Student: The target is the UPF0102 protein HMPREF0043_01988 from Actinomycetaceae, or possibly one domain of it.

Its sequence is: MSFTVPALSVDAGARELGEWGEEVAARLLTAHGYAVLARNWRCRHGELDIVASAPAASTVVGVEVKTRRKGGRVGAIEAVSPEKAARLRRLLAAWADEHDARCDRLRVDLLAITVDDAGECLVEHVEGLS

The starting minibinder, 69 residues long, is: MKIKNIIISFRSPSLIFEFDNGGWLEIRYSTFEPEDLNPENVKKYLEERYGDSGVDIDLIAAIYLALVQ

Predicted starting complex, target first:
């Protein structure tokens, strides 16, 4: 079986880039001991990219995945405003309520992926956007 | 010692781990033949090279396996 890091075409548009980034994020979370509970969960108030249980006991995490090419106007970390973070927290609470999740803590994280034109993809995990 | 950043390089090609103390390590995607790509072998490879360094061998192996398979 050949090497299979999810392939990313040099010309990938925003949709392909986002799909690639989410797959990388899910694999990394799983490797870190998270259990992925949902992907692309939608309700009438918005959507969550990934919902996962953290390896620390009783914490459910909503993970926002932002994949950007280097040199954009706003860096991936800066792309999550305080207003967006607050909305993500409300969406995570709604997910938890709908699924009767019994956990001690809800947390919202950012997984930021920056792709440069040389084929280097930097992955940063920011725990707790609050 | 904690992983600060992970770099997925299509150019090298390799997986690069940058740590919070400024150190780093690199594992080429081709390091293992497919039949040898398993947790025991990856961990052994890392232990032999980085066992005294304080890096989390089990985590690095898990990340490598999750991305390279």
């Amino acid at each position: 079986m050949s090497f299979t890091v999810p392939a990313l075409s040099v010309d990938a548009g925003a949709r392909e880039l986002g799909e690639w980034g989410e797959e990388v994020a899910a694999r990394l979370l799983t490797a870190h001991g998270y259990a992925v509970l949902a992907r692309n969960w939608r309700c009438r108030h918005g959507e969550l990219d990934i919902v996962a249980s953290a390896p620390a006991a009783s914490t459910v995490v909503g993970v926002e995945v932002k994949t950007r090419r280097k040199g954009g106007r706003v860096g991936a970390i800066e792309a999550v405003s305080p207003e967006k973070a607050a909305r993500l927290r409300r969406l995570l609470a709604a997910w938890a309520d709908e699924h009767d999740a019994r956990c001690d803590r809800l947390r919202v994280d950012l997984l930021a992926i920056t792709v440069d034109d040389a084929g280097e993809c930097l992955v940063e995990h920011v725990e707790g956007l609050s | 010692m904690k992983i600060k950043n992970i770099i997925i390089s299509f150019r090298s090609p390799s997986l690069i781990f940058e740590f919070d103390n400024g150190g780093w390590l690199e594992i080429r995607y081709s390091t293992f033949e497919p039949e040898d790509l398993n947790p025991e072998n990856v961990k052994k490879y890392l232990e032999e090279r980085y066992g005294d360094s304080g890096v989390d061998i089990d985590l690095i192996a898990a990340i490598y396996l999750a991305l390279v398979q």

Where does it sit?

Tutor: Its first strand pairs with the target's Gly119 to Glu124 strand, while its second helix lies against the target's Trp20 to His32 helical stretch and reaches the N-terminal loop. All structures and binding effects here are predictions, not laboratory measurements.

Student: With that as the baseline, what does the substitution L59Y do? Binder Leu59, in the second helix, rests against target His32.

Tutor: It is computed to be strongly unfavorable. No reliable binding pose emerges, perhaps because tyrosine's ring is too bulky for this spot.

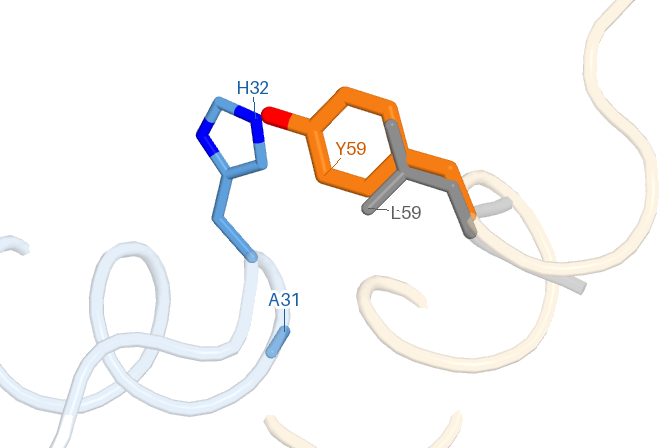
L59Y, with the old side chain gray, the new one orange, and target Ala31 and His32 blue. Each close-up shows one of several predicted models, with close polar atoms joined by dashes; the text goes by what most predictions agree on, which may be fewer bonds.

Student: What about M1P/P13G/Y29F? Binder Met1 and second-strand Pro13 have no consistent target contact, while loop residue Tyr29 lies against target Phe3 and Val5.

Tutor: This design is computed to be favorable and becomes the baseline. None of the new residues touches the target steadily, so the contacts neither explain the gain nor single out a substitution.

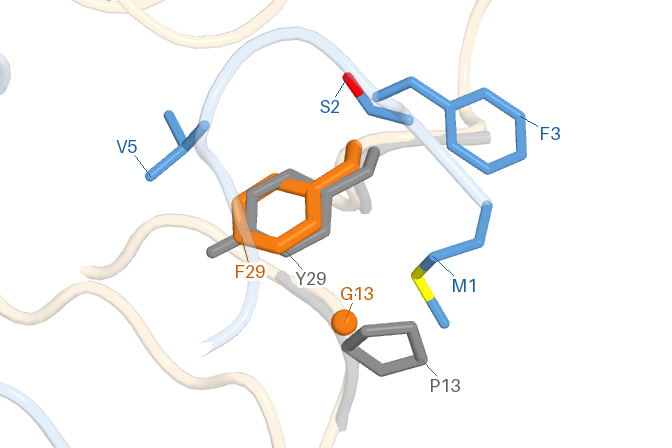
Y29F and P13G, with target Met1, Ser2, Phe3 and Val5.

Student: And I16M/A62H? Binder Ile16, in the second strand, grazes target Glu120, and helical Ala62 sits against target Ala31.

Tutor: The pair is computed to be highly unfavorable. Met16 still grazes Glu120, but His62 hardly meets Ala31. The closely packed helices may leave room only for a small side chain.

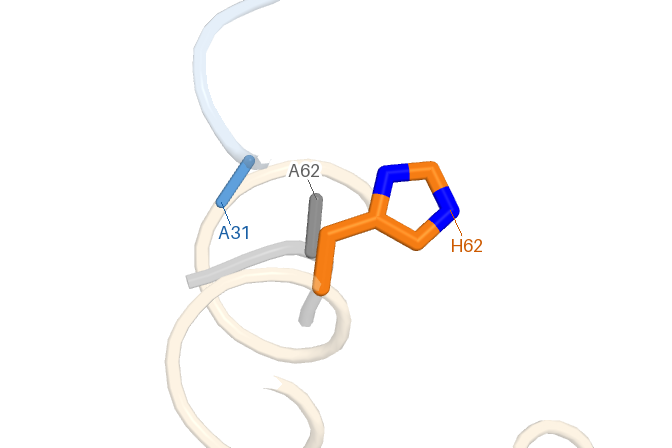
A62H, with target Ala31.

Student: In R11G/Q69F, binder loop residue Arg11 starts with a salt bridge to target Glu120, and terminal Gln69 brushes target Thr4 and Arg27. What happens?

Tutor: The result is computed to be unfavorable. Phe69 settles against Thr4, but Gly11 only skims target Ala118 and Glu120. Losing the charge pair probably outweighs the added packing.

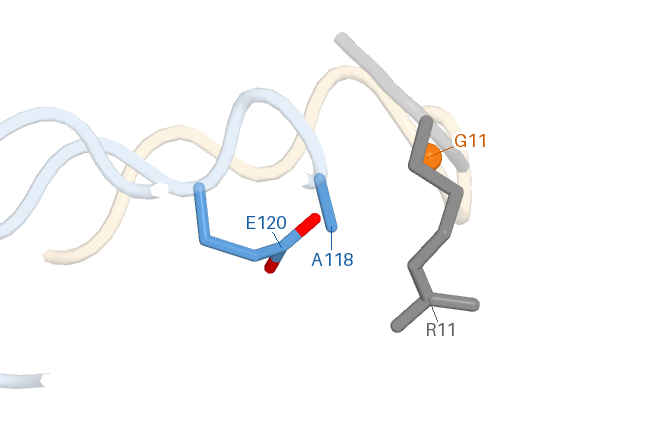
R11G, with target Ala118 and Glu120.

Student: How about F10Q/L59I/L67G? Binder loop residue Phe10 touches target Val5, Trp20 and Cys121 and bonds to Gly119's backbone. Binder Leu59 meets target His32, and helical Leu67 covers target Arg27 and Leu28 while bonding to Val5's backbone.

Tutor: Together they are computed to be strongly unfavorable, leaving no dependable pose. Stripping hydrophobic side chains from both loop and helix is a plausible cause.

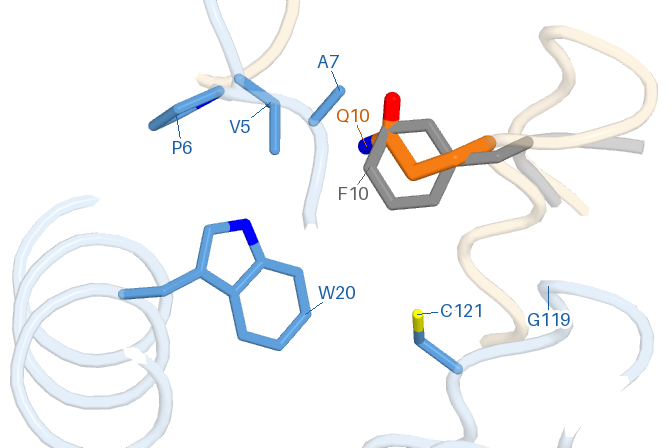
F10Q laid onto the earlier design's pose, with target Val5, Trp20, Gly119 and Cys121.

Student: What comes of W24S/L37Y? Neither binder Trp24, in the third strand, nor Leu37, in a loop, touches the target consistently.

Tutor: These are computed to be favorable, and both join the baseline. Tyr37 hydrogen-bonds to the backbone of target Ser2, binder Phe29 now meets target Phe3, and Ser24 has no steady partner. The new hydroxyl may help hold the target's N-terminus, though either substitution could contribute.

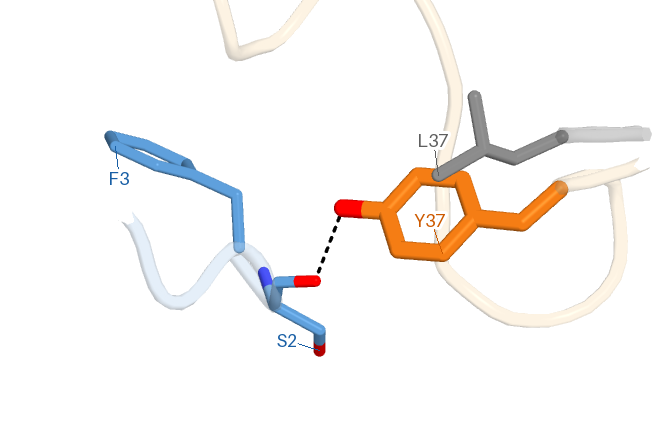
L37Y, with target Ser2 and Phe3.

Student: And R28F/S30E/V68L? Binder Arg28, in the third strand, has no regular contact, loop residue Ser30 grazes target Phe3, and Val68, just past the second helix, hydrogen-bonds through its backbone to target Thr4.

Tutor: That combination is computed to be unfavorable. Leu68 keeps the backbone pairing and leans on target Thr4 and Val5, while Phe28 and Glu30 lack steady contacts. Binder Arg11 gains target Ala118, but binder Phe10 loses target Leu8. These mixed changes offer no clear cause.

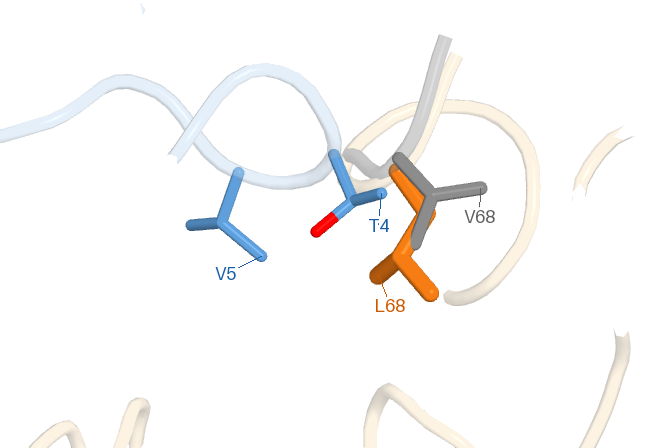
V68L, with target Thr4 and Val5.

Student: I6A/I7L changes the first strand, where binder Ile6 pairs backbones with target Val123 and binder Ile7 touches target Glu120. How does it fare?

Tutor: It is computed to be very unfavorable, and the binder cannot be placed with confidence. Isoleucine's beta-branched side chain suits strands, so replacing both may destabilize the pairing edge.

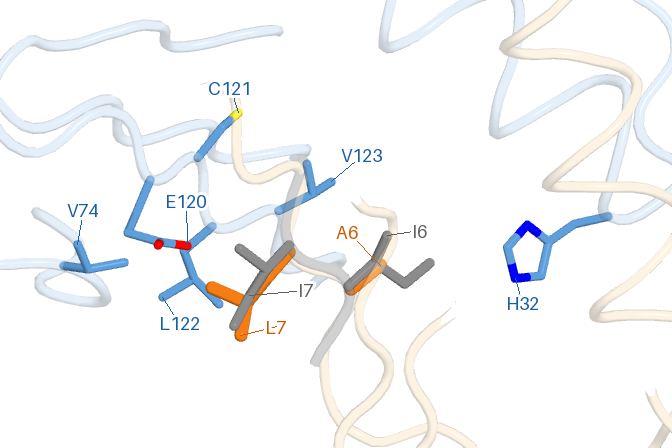
I6A and I7L, with target Glu120, Cys121, Leu122 and Val123.

Student: What of I16L/Y37F/V68G? Binder Ile16 brushes target Glu120, while binder Tyr37 and Val68 hydrogen-bond to target Ser2 and Thr4, respectively.

Tutor: This set is computed to be strongly unfavorable. Leu16 loses contact, Phe37 lies on target Phe3 without the hydrogen bond, and Gly68 merely skims Phe3 and Thr4. Binder Ile8 shifts off target Val24, and binder Ser9 loses its bond to target Glu120. A missing hydroxyl and a flexible glycine may loosen the wider interface.

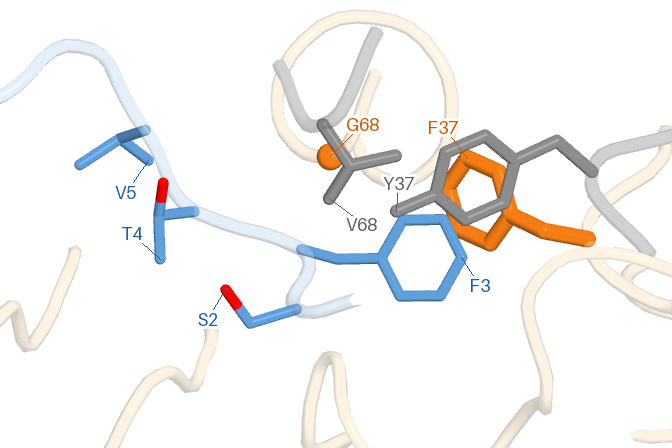
V68G and Y37F, with target Ser2, Phe3, Thr4 and Val5.

Student: And I7F/I8F? Binder Ile7 contacts target Glu120, and its strand neighbor Ile8 rests on target Val24 and pairs backbones with Cys121.

Tutor: The two are computed to be highly unfavorable. No trustworthy pose remains, suggesting that the rings crowd the paired strands.

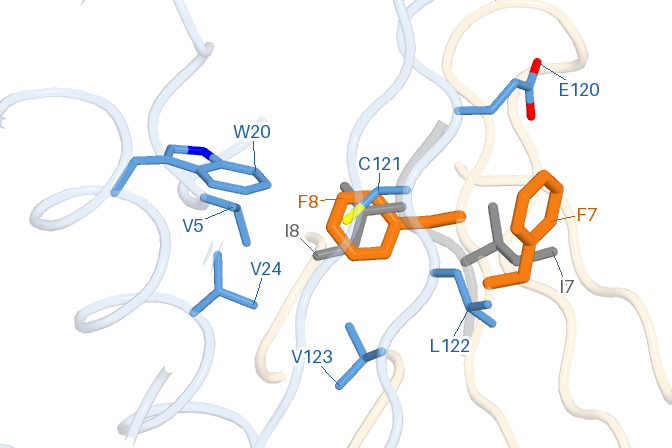
I8F and I7F, with target Trp20, Val24, Glu120 and Cys121.

Student: What does S30M do, given that binder Ser30 only grazes target Phe3?

Tutor: It is computed to be unfavorable. Met30 reaches target Met1 and binder Arg11 gains target Ala118, but binder Val68 loses a hydrogen bond to target Thr4. The longer side chain may displace the target's N-terminal loop.

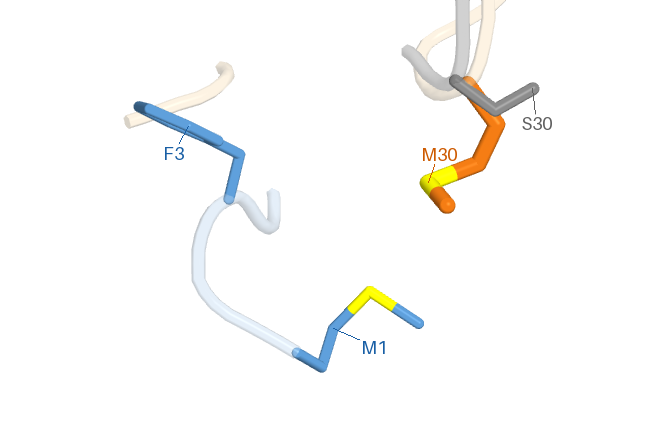
S30M, with target Met1 and Phe3.

Student: How about R11K/F29E/L59N? Binder Arg11 bridges to target Glu120, binder Phe29 currently covers target Phe3 and Val5, and binder Leu59 meets target His32.

Tutor: The design is computed to be strongly unfavorable. Asn59 retains His32, but Lys11 lacks the salt bridge and Glu29 only brushes the target's first residues. Binder Ile8 also leaves target Val24. Lost charge pairing and hydrophobic cover could both contribute.

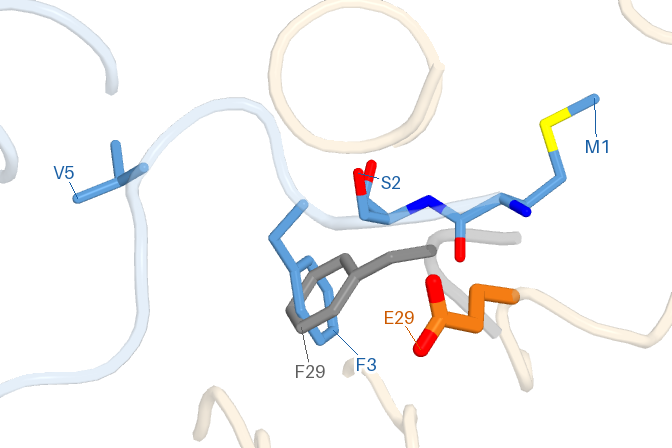
F29E, with target Met1, Ser2, Phe3 and Val5.

Student: And I6A/F29R, where binder Ile6 pairs with target Val123 and binder Phe29 lies on target Phe3 and Val5?

Tutor: This is computed to be very unfavorable, with no reliable pose. Both designs containing Ala6 behave this way, hinting that isoleucine supports the strand, although neither isolates it.

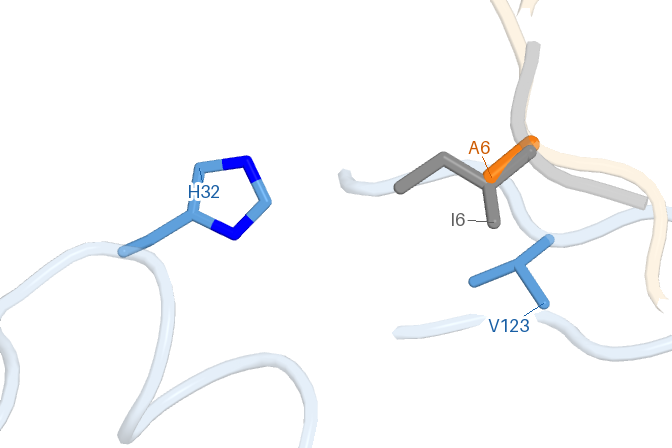
I6A, with target His32 and Val123.

Student: What happens with F10P/I16L? Binder Phe10 nestles among target Val5, Leu8, Trp20 and Cys121 and bonds to Gly119, while binder Ile16 skims target Glu120.

Tutor: The effect is computed to be unfavorable. Pro10 keeps only Cys121, Leu16 has no steady contact, and binder Ile8 and Ser9 lose target Val24 and Glu120, respectively. Proline lacks both an aromatic ring and a backbone NH, which probably costs packing and strand pairing.

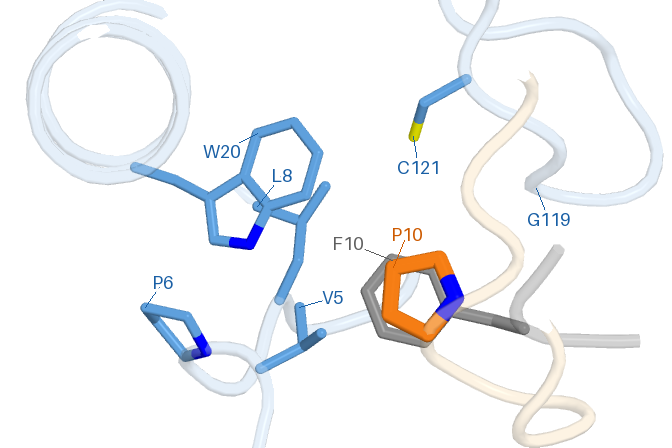
F10P, with target Val5, Leu8, Trp20, Gly119 and Cys121.

Student: What about E18N? Binder Glu18, in the second strand, has no consistent target contact.

Tutor: The substitution is computed to be favorable and enters the baseline. Asn18 has no steady partner either. Binder Ile8 gains target Val123, while binder Phe10 loses target Leu8 and binder Val68 loses a bond to target Thr4. Removing a negative charge might help near an acidic target strand, but the contacts give no clear explanation.

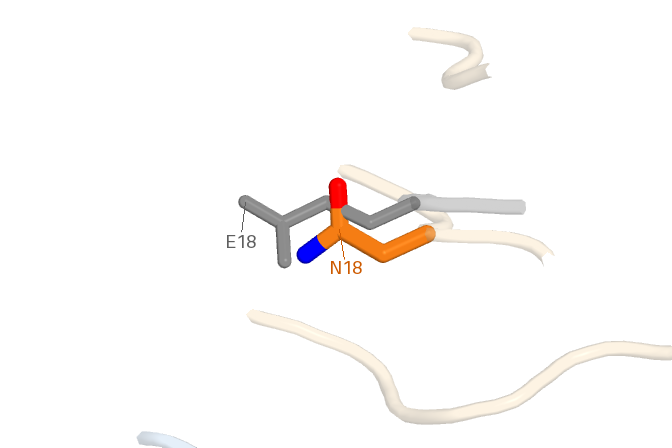
E18N, with no target residue close enough to draw.

Student: And F10Y/L59N? Binder Phe10 now touches target Val5, Trp20, Gly119 and Cys121, and binder Leu59 rests on target His32.

Tutor: They are computed to be strongly unfavorable. Tyr10 keeps most of the packing and adds hydrogen bonds to target Trp20 and the Pro6 backbone, while Asn59 hydrogen-bonds to His32. Those bonds may not repay the cost of taking polar groups out of water.

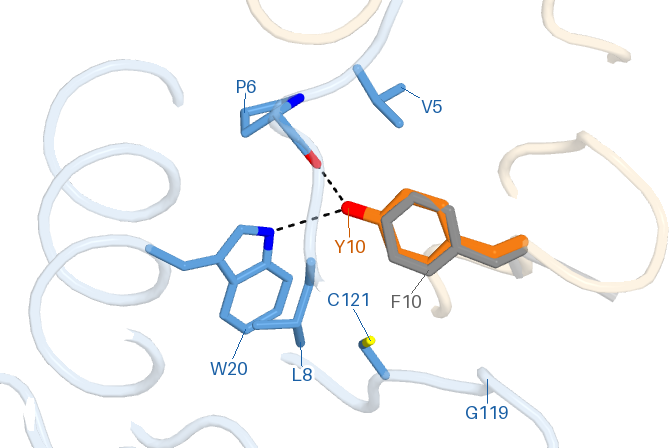
F10Y, with target Val5, Pro6, Trp20, Gly119 and Cys121.

Student: How does N5D/F10N/F29N fare? Binder Asn5, in the first strand, touches target Leu122, binder Phe10 occupies the same patch, and binder Phe29 meets target Val5.

Tutor: The trio is computed to be highly unfavorable. Asp5 touches target Leu122 and Glu124, while Asn10 and Asn29 bond to the backbones of target Phe3 and Met1, respectively. Binder Ile8 loses target Val24 and Val123. Removing both rings likely undoes the hydrophobic packing, and Asp5 may repel Glu124.

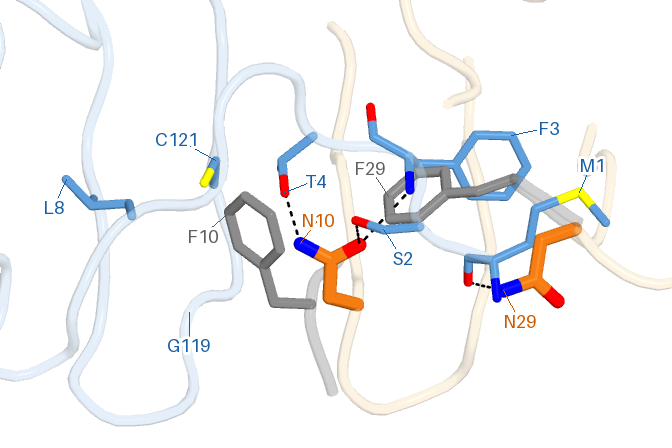
F10N and F29N, with target Met1, Phe3, Gly119 and Cys121.

Student: And I7L/I8A? Binder Ile7 lies against target Glu120, and binder Ile8 touches target Val24 and Val123 while pairing with Cys121.

Tutor: This design is computed to be unfavorable. Leu7 moves to target Leu122, and Ala8 keeps its backbone bond but trades the valines for target Phe3. Binder Phe10 loses target Val5, Trp20 and its Gly119 bond. Alanine seems too small to seat the strand as isoleucine does, though Leu7 may share responsibility.

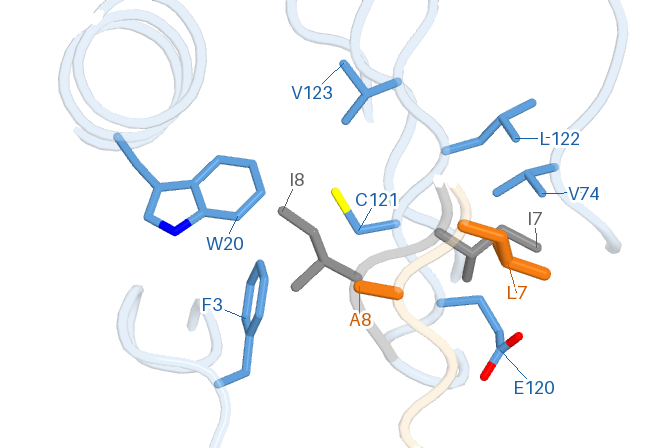
I8A and I7L, with target Phe3, Trp20, Glu120, Cys121, Leu122 and Val123.

Student: Which design is best overall?

Tutor: The one carrying M1P/P13G/E18N/W24S/Y29F/L37Y. It is computed to be far more favorable than the start, with a confidently predicted interface.

Its sequence is: PKIKNIIISFRSGSLIFNFDNGGSLEIRFSTFEPEDYNPENVKKYLEERYGDSGVDIDLIAAIYLALVQ

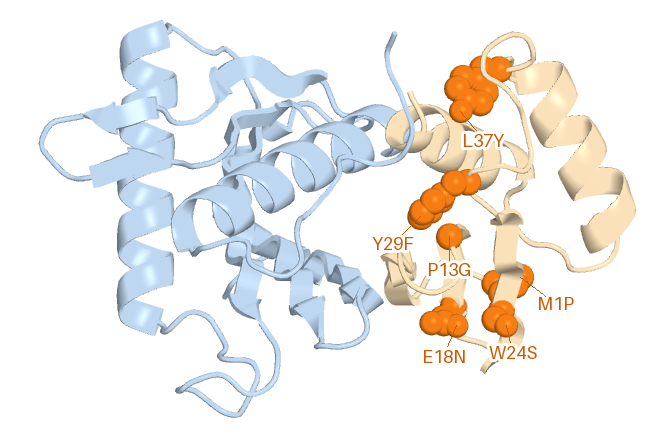
The final complex, with the target pale blue, the binder pale orange, and side chains that differ from the start as orange spheres.

Student: So what does this target want from a binder?

Tutor: The predictions favor a beta-branched strand, binder Ile6, Ile7 and Ile8, paired with the target's strand, with Ile8 against target Val24 and Val123. Next come binder Ser9 and Arg11, offering a hydroxyl and a positive charge to target Glu120, and binder Phe10, placing a nonpolar ring among target Val5, Trp20 and Cys121.

Along the binder's helix, they favor compact hydrophobic residues: Leu59, a small Ala62, Ile63, Ala66 and Leu67, facing target Arg27, Leu28, Ala31 and His32. Binder Phe29 and the backbones of Leu67 and Val68 hold the target's N-terminal loop.

They disfavor designs that shrink or enlarge the strand's isoleucines, put rings at binder positions 59 or 62, make positions 10 or 29 strongly polar, or introduce glycine at 11, 67 or 68, although most of that evidence comes from combined substitutions. Extra hydrogen bonds alone are no guarantee of improvement. The predicted gains come from keeping the central contact residues and changing positions around or away from them.